# Fitting a minibinder to formylmethanofuran dehydrogenase subunit C

How can a small helical protein cover exposed leucines and tyrosines when charged side chains lie all around them? Nonpolar surfaces favor burial, while charges give up water reluctantly unless offered a partner. That is the problem posed by this site on formylmethanofuran dehydrogenase subunit C from Gemmatimonadota.

Target sequence: MVGGEIVIRGNAGEDAGAGMRRGLVVVTGNAGRGTGRGMIAGTAVVFGQTGPDAGRWTKRGSIVACGPVARPATFRYACTYRPPHVRLLLLYLRERRGLDVADRWITGRYDRYSGDLAELGKGEMLQWAGE

Starting 70-residue binder: FDEELIDEFKKLLESARESGFSGDPSMLESFFDNFETLAALFKDSPDEKLRKFVEKAFDEFEKEFEEFLR

Computed backbone of the complex, before any changes:
Amino acid sequence: MVGGEIVIRGNAGEDAGAGMRRGLVVVTGNAGRGTGRGMIAGTAVVFGQTGPDAGRWTKRGSIVACGPVARPATFRYACTYRPPHVRLLLLYLRERRGLDVADRWITGRYDRYSGDLAELGKGEMLQWAGE
Amino acid sequence: FDEELIDEFKKLLESARESGFSGDPSMLESFFDNFETLAALFKDSPDEKLRKFVEKAFDEFEKEFEEFLR
């Protein structure tokens, strides 16, 4: 996928956003194995549970997990903070796409991980870490 | 609505200058990628003020990012 926006209302299967070069993929339910795998750039957002191998081989880009995520070991913890870009993105999804975005995700803290370290370590994974 | 989004973009830029430019290249690169993603989402907004603000903010940040890398 080169540019654009995909919104999956409900659960996604495997490889949502895999290999993405630019753009946004949103899964409002649970995402299966390989979410964002091999991502080159762009953002994947999952409101529910994110399955294993999320972000493996990612070169750049972001995976935002509002629910639990099975993070690969090659993503290293960096910090915990309240990321403004997640707030903007989630506000966009609520206001412009009418998605049911929880307030706690918009204002919450996220654990930031850098990875995939098997690549260049230039991607990020953000795991919701509480209000 | 649109005023709130402009305020959040300003906060995003301030956060990047405080944390991303202070010496963690990984966070700065992630910020740039994230900002590109956000800019693309808002460039088709029907609100001309928001579009122009986002375009200008992206150009300014891109110049800062290039200067940081020199």
């Amino acid at each position: 996928m080169v540019g654009g926006e995909i919104v999956i209302r409900g659960n996604a299967g495997e490889d949502a956003g895999a290999g993405m070069r630019r753009g946004l993929v949103v899964v409002t339910g649970n995402a299966g194995r390989g979410t964002g795998r091999g991502m080159i750039a762009g953002t994947a957002v999952v409101f529910g549970q994110t399955g294993p191998d999320a972000g493996r081989w990612t070169k750049r880009g972001s995976i935002v997990a509002c629910g639990p995520v099975a993070r690969p070991a090659t993503f290293r913890y960096a910090c915990t903070y309240r990321p403004p870009h997640v707030r903007l993105l989630l506000l966009y999804l609520r206001e412009r796409r009418g998605l049911d975005v929880a307030d706690r995700w918009i204002t919450g803290r996220y654990d930031r991980y850098s990875g995939d370290l098997a690549e260049l370590g230039k991607g990020e994974m953000l795991q919701w870490a509480g209000e | 609505f649109d005023e709130e989004l402009i305020d959040e973009f300003k906060k995003l830029l301030e956060s990047a200058r405080e944390s991303g430019f202070s010496g963690d290249p990984s966070m700065l690169e992630s910020f740039f990628d994230n900002f590109e993603t956000l800019a693309a989402l808002f460039k088709d907004s029907p609100d001309e003020k928001l579009r122009k603000f986002v375009e200008k903010a992206f150009d300014e940040f891109e110049k800062e990012f290039e200067e940081f890398l020199r």

The binder meets the site mainly through its first two helices. Each mutant is made from the best design so far, called the working design. All structures, and all verdicts on whether binding rises, falls or holds, are computed rather than measured.

## E8D and K11E

On helix 1, Glu8 pairs with target Arg87 and rests against target Leu88, while Lys11 grazes target Pro84. What happens if we shorten the acid and reverse the lysine's charge?

Prediction: The modelled interface improves, and both edits are kept. Asp8 retains the salt bridge and leucine contact, while Glu11 has no steady partner at this stage. Extra negative charge near the arginine may help, though neither edit is tested alone.

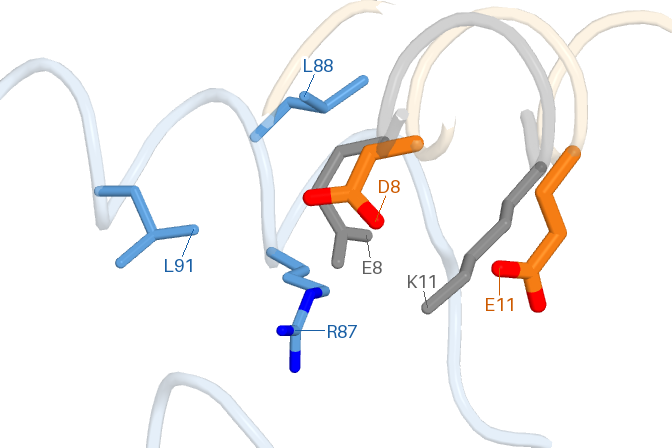
E8D and K11E, old side chains gray and new ones orange, with target Arg87, Leu88 and Leu91 in blue. Throughout, dashed lines are the polar contacts of just the one model drawn; the description keeps to bonds found in a majority of the models.

## L5K and S19A

Leu5 lies against target Leu88, and Ser19, farther along helix 1, makes no lasting contact. How do lysine and alanine fare in their places?

Prediction: The pair is predicted to be tolerated, and the working design stays unchanged. Lys5 keeps the leucine contact and pairs with target Glu95, Ala19 remains free, and binder Met27 loses target Tyr81. Gains and losses may cancel.

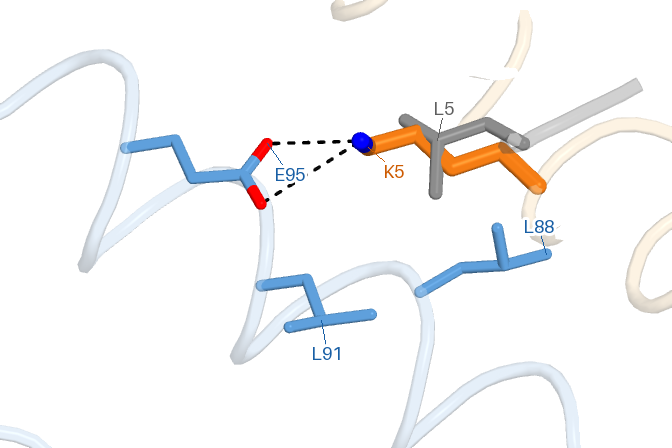
L5K with target Leu88, Leu91 and Glu95.

## D33H and N34Y

On helix 2, Asp33 forms a salt bridge with target Arg60, and Asn34 hydrogen-bonds to target Ser62, His85 and Glu124. What if both become aromatic?

Prediction: Computed binding goes down sharply, and the mutant cannot be placed reliably on the target. Histidine removes the negative charge, and tyrosine is probably too large to replace the amide in its network. Either could be responsible.

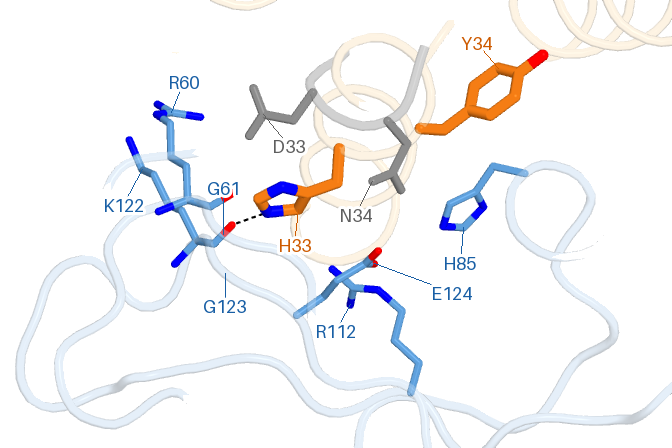
D33H and N34Y with target Arg60, His85 and Glu124.

## M27L and E55K

Met27 on helix 2 touches target Tyr81 and Arg112, whereas Glu55 on helix 3 has no regular partner. What follows from a branched side chain at 27 and a positive one at 55?

Prediction: This mutant is inferior by the score. Leu27 keeps only the arginine contact, although binder Glu29 gains a salt bridge to target Arg60. The cost could lie in packing or in the charge reversal.

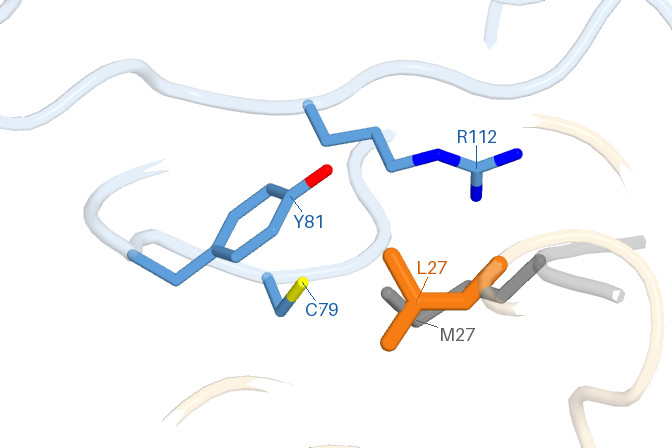
M27L with target Cys79, Tyr81 and Arg112.

## M27D and T37S

Met27 sits beside target Arg112, and Thr37, on the same helix, skims target Gly23, Gly42 and Thr43. Would an acid at 27 and a serine at 37 suit these surroundings?

Prediction: The pair is predicted to be severely damaging, leaving no trustworthy bound arrangement. Aspartate may be too short and too strongly hydrated to replace methionine's packing, but the loss of threonine's methyl group could also matter.

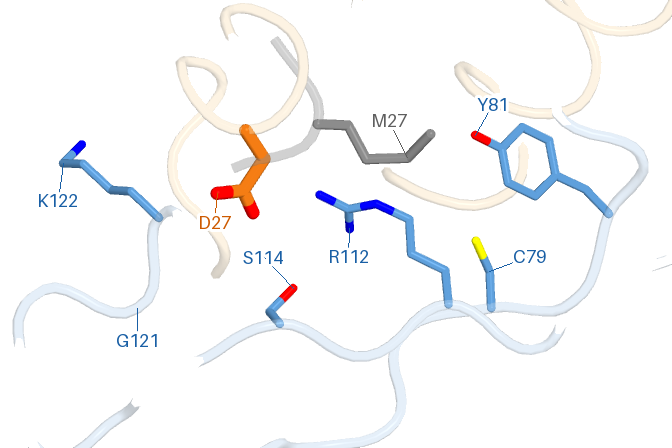
M27D with target Tyr81, Arg112 and Lys122.

## F9M and D33E

Phe9 on helix 1 meets target Leu88, while Asp33 both leans on and pairs with target Arg60. Is it enough to keep the first nonpolar and the second acidic?

Prediction: The modelled interface deteriorates. Met9 retains its partner, and Glu33 keeps the salt bridge without the packing. Despite gains elsewhere, target His85 loses its contact with binder Leu12 and its hydrogen bond with binder Asn34, suggesting that shape matters alongside chemistry.

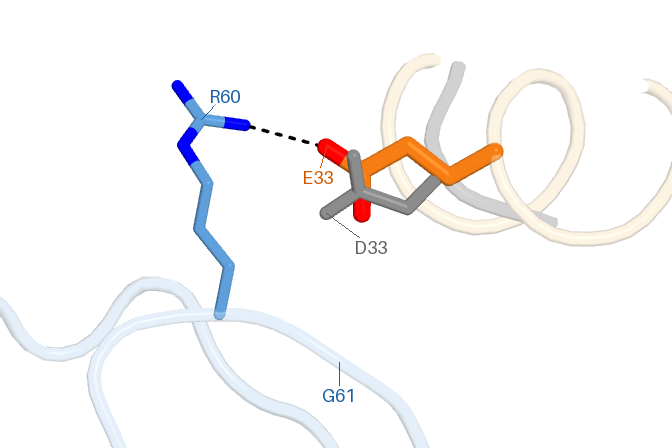
D33E with target Arg60 and Gly61.

## L5K, T37L and F42Y

Leu5 touches target Leu88, Thr37 only brushes the surface, and Phe42 on helix 2 lies against target Tyr92. What do lysine, leucine and tyrosine do together?

Prediction: Computed binding goes up, and all three join the working design. Lys5 lies along target Leu88 and Leu91 and pairs with target Glu95. Tyr42 contacts target Leu88 and Tyr92 and hydrogen-bonds to their backbone, while Leu37 lightly touches target Leu24 and Thr43. Since L5K brought no gain alongside S19A, the helix 2 edits probably contribute.

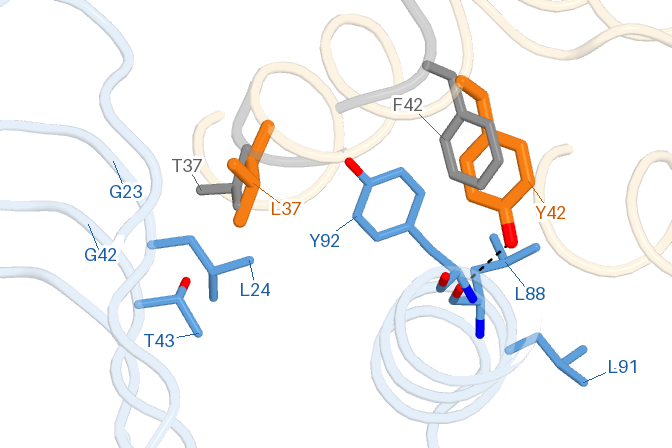
F42Y and T37L with target Leu24, Thr43, Leu88 and Tyr92.

## M27L and S30N

Met27 now rests on target Arg112 alone. A turn away, Ser30 scarcely reaches target Ser62, Arg112, Lys122 and Glu124. What comes of leucine at 27 with a longer polar group at 30?

Prediction: The combination is predicted to impair binding. Asn30 hydrogen-bonds to target Arg112 and the backbone of target Lys122, and Leu27 adds target Tyr81. However, binder Lys5 and Asp8 lose packing, so gains here may come at helix 1's expense.

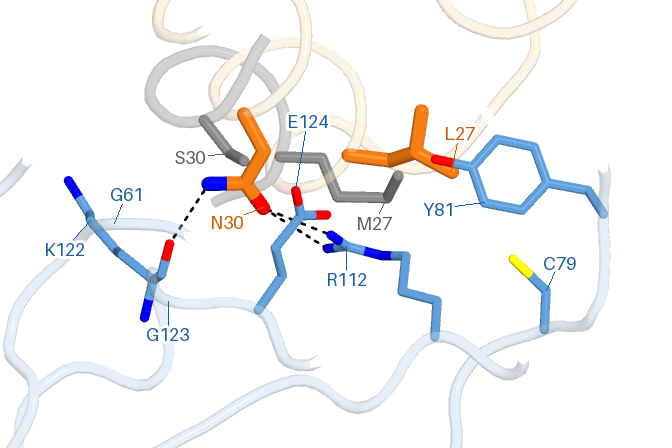
S30N and M27L with target Tyr81, Arg112, Lys122 and Glu124.

## F9L and E29D

Phe9 contacts target Leu88, and Glu29 on helix 2 bridges to target Arg60 and Lys122. What if each becomes a little smaller?

Prediction: The modelled interface deteriorates badly. Neither new residue holds a contact, the binder shifts, and its Lys5 loses its partners. Both positions may depend on reach, though their effects cannot be separated.

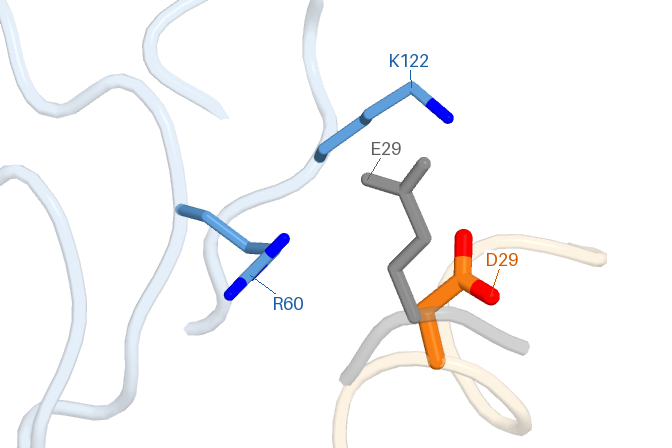
E29D with target Arg60 and Lys122.

## S15L and S30N

Ser15 on helix 1 has no stable contact in the working design, and Ser30 still only skims the target. How does asparagine at 30 fare with leucine at 15?

Prediction: This pair is predicted to be advantageous and is carried forward. Leu15 covers target Tyr81 and Pro84, while Asn30 again bonds to target Arg112 and the backbone of target Lys122. The contrast with M27L and S30N suggests that the companion edit matters, here perhaps by burying nonpolar surface.

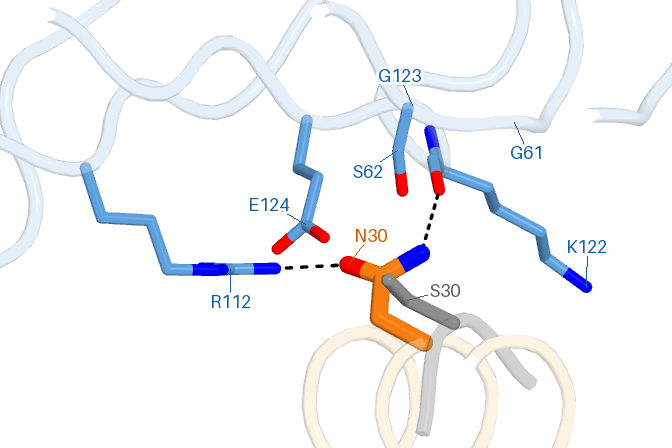
S30N with target Arg112, Lys122 and Glu124.

## F1S and F65Y

Neither Phe1 at the binder's tip nor Phe65 on helix 3 steadily engages the target. Does making them more polar matter?

Prediction: The mutant is superior by the score and becomes the working design. Ser1 and Tyr65 do not engage the target either, so the contacts leave this gain unexplained.

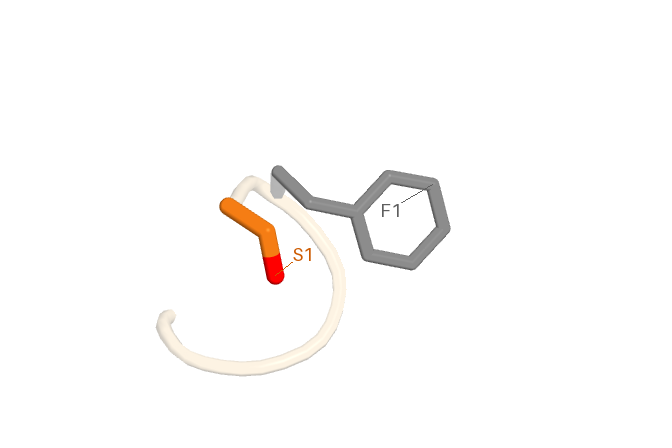
F1S, with no target residue near enough to draw.

## L15R and N30K

Leu15 covers target Tyr81 and Pro84, and Asn30 bonds to target Arg112 and Lys122. What would long, positive side chains do here?

Prediction: Computed binding drops steeply. The binder moves, Arg15 keeps only the proline, and Lys30 turns to target Glu124 and the backbone of target Arg60. Binder Asn34 loses its bonds to target Ser62 and Glu124. Repulsion from this basic region plausibly disturbs the network.

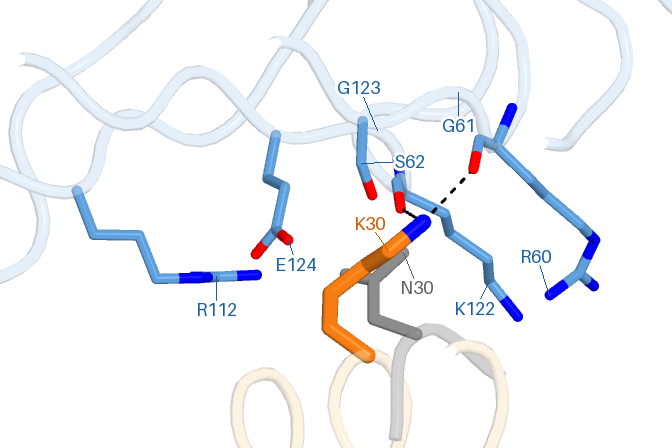
N30K with target Arg60, Arg112, Lys122 and Glu124.

## D8E and L37T

Asp8 pairs with target Arg87, and Leu37 now rests on target Val2. What happens when both revert to their starting residues?

Prediction: Reversion is predicted to impair binding. Glu8 preserves the salt bridge, but Thr37 leaves the valine and merely grazes target Thr43. Lost nonpolar contact is a likely cause, although the acid's length may also count.

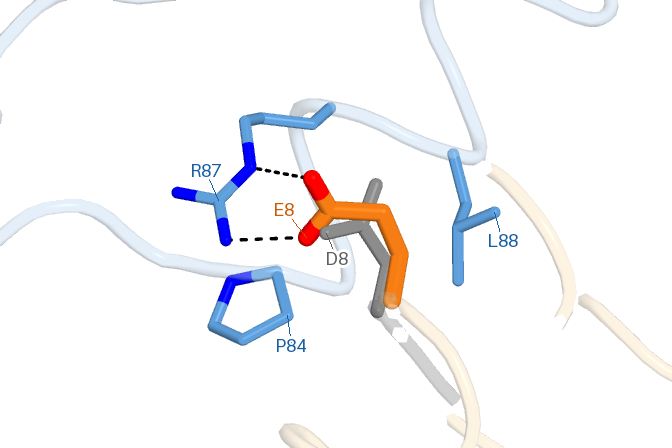
D8E with target Pro84, Arg87 and Leu88.

## S26N and L38E

On helix 2, Ser26 brushes target Lys122, and Leu38 nestles among target His85, Leu88 and Leu89. How are an amide and an acid received?

Prediction: Computed binding goes down. Asn26 settles against the lysine, and Glu38 keeps leucine's neighbors while bonding to the backbone of target Leu89. Burying a carboxylate among leucines probably costs more than that bond repays.

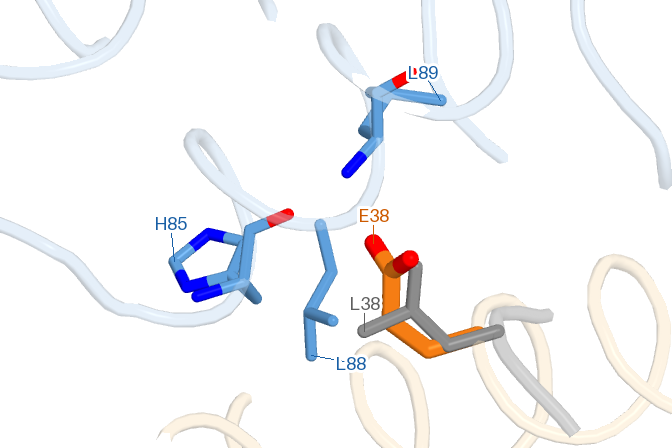
L38E with target His85, Leu88 and Leu89.

## M27L and S45A

Met27 leans on target Arg112, and Ser45, in the loop after helix 2, just reaches target Arg96. What do leucine and alanine change in this setting?

Prediction: Computed binding holds about level, and neither edit is adopted. Each new residue only skims its arginine. Leucine at 27 thus appears acceptable in some contexts.

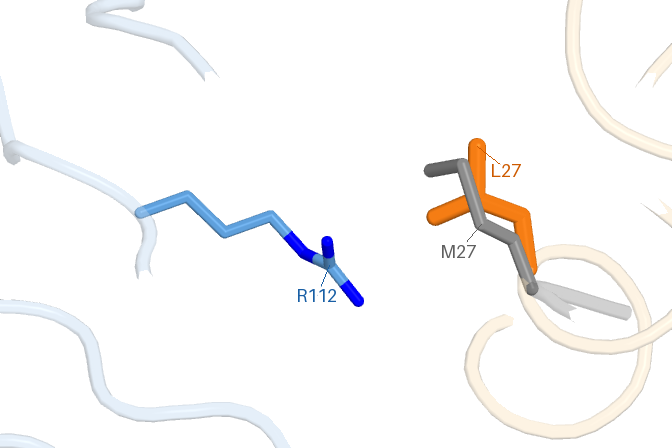
M27L with target Arg112.

## F21K and S45A

Phe21 on helix 1 has no persistent target contact, and Ser45 lies at the fringe. What if lysine at 21 accompanies the alanine?

Prediction: These edits are predicted to be tolerated, without displacing the working design. Lys21 finds no partner and Ala45 grazes target Arg96, suggesting that neither position contributes much.

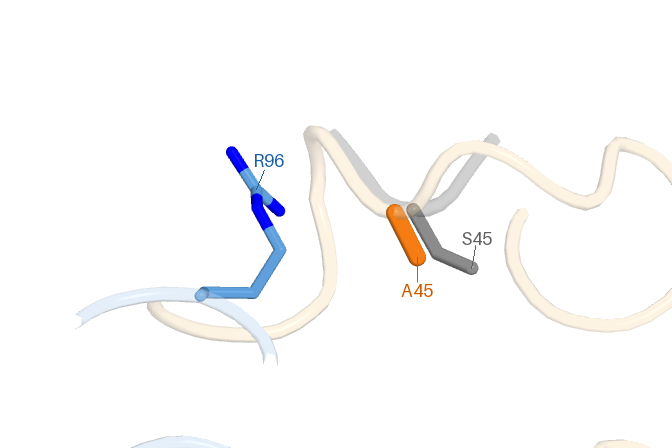
S45A with target Arg96.

## K5M, E29F and E36W

Lys5, Glu29 and Glu36 form salt bridges with target Glu95, Lys122 and Arg22, respectively. Glu36, on helix 2, also bonds to the backbone of target Met1. How does nonpolar bulk compare?

Prediction: The mutant is inferior by the score. Met5 touches target Leu88 and Leu91, Phe29 target Arg60 and Lys122, and Trp36 target Val2 and Arg22. This packing apparently cannot replace the lost charge pairing.

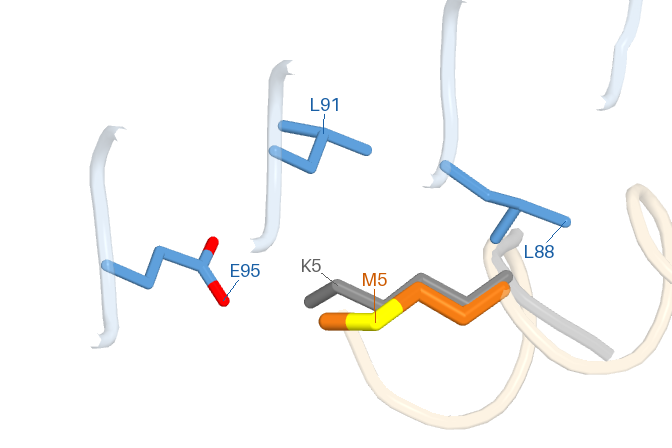
K5M with target Leu88, Leu91 and Glu95.

## E11D, L38F and L41N

Glu11 now touches target Pro84 and pairs with target Arg87. Leu38 sits among target His85, Leu88 and Leu89, and Leu41 meets target Glu5 and Tyr92. What if we shorten the first, enlarge the second and make the third polar?

Prediction: The edits are predicted to be highly damaging, and no dependable complex emerges. Crowding at 38, lost packing at 41 and reduced reach at 11 are all possible causes.

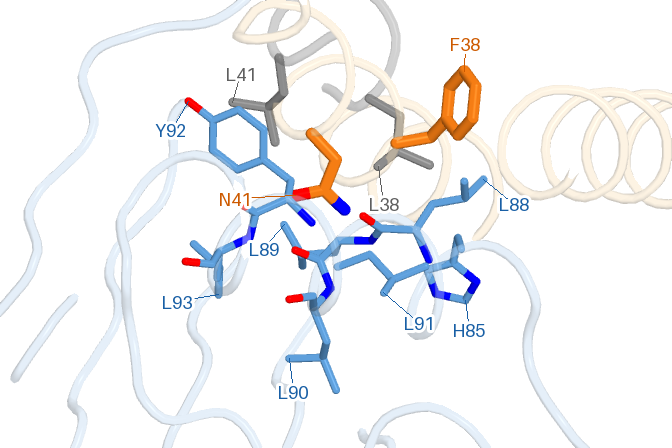
L38F and L41N laid onto the working design's pose, with target His85, Leu88, Leu89 and Tyr92.

## What this target wants from a binder

The best design is the one reached with F1S and F65Y, which also carries L5K, E8D, K11E, S15L, S30N, T37L and F42Y. Its predicted binding is far better than the starting design's, and its interface is modelled with confidence.

Final sequence: SDEEKIDDFKELLELARESGFSGDPSMLENFFDNFELLAALYKDSPDEKLRKFVEKAFDEFEKEYEEFLR

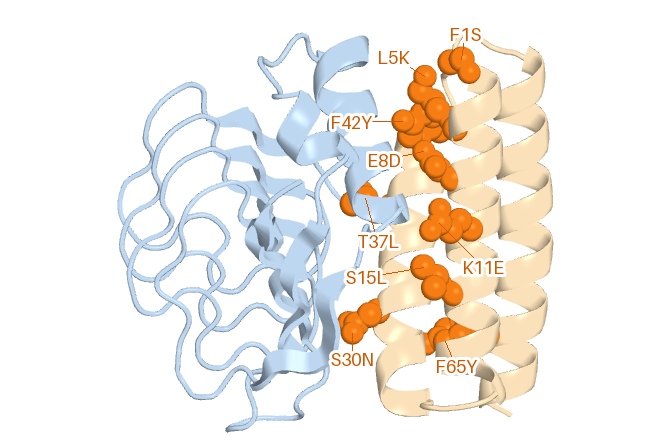
The final complex, with the target pale blue, the binder pale orange and side chains that differ from the start as orange spheres.

The predictions favor nonpolar cover along the target's surface from Tyr81 to Tyr92, supplied by binder Phe9, Leu12, Leu15, Leu38 and Leu41. Binder Tyr42 combines packing with a backbone hydrogen bond, and Leu37 extends the cover to target Val2.

In the polar region, they favor compact amides: binder Asn30 facing target Arg112 and Lys122, and binder Asn34 facing target Ser62, His85 and Glu124. Around these, they favor complementary charges of suitable length. Binder Lys5 meets target Glu95, Asp8 and Glu11 meet target Arg87, and Glu29, Asp33 and Glu36 meet target Lys122, Arg60 and Arg22, respectively.

They disfavor mutants with acids at binder positions 27 or 38, positive charges at 15 and 30, aromatic rings at 33, 34 or 38, shortened side chains at 9 and 29, or nonpolar groups in place of salt bridges. Because the edits came in groups, each preference is an inference, and added contacts alone do not guarantee better predicted binding.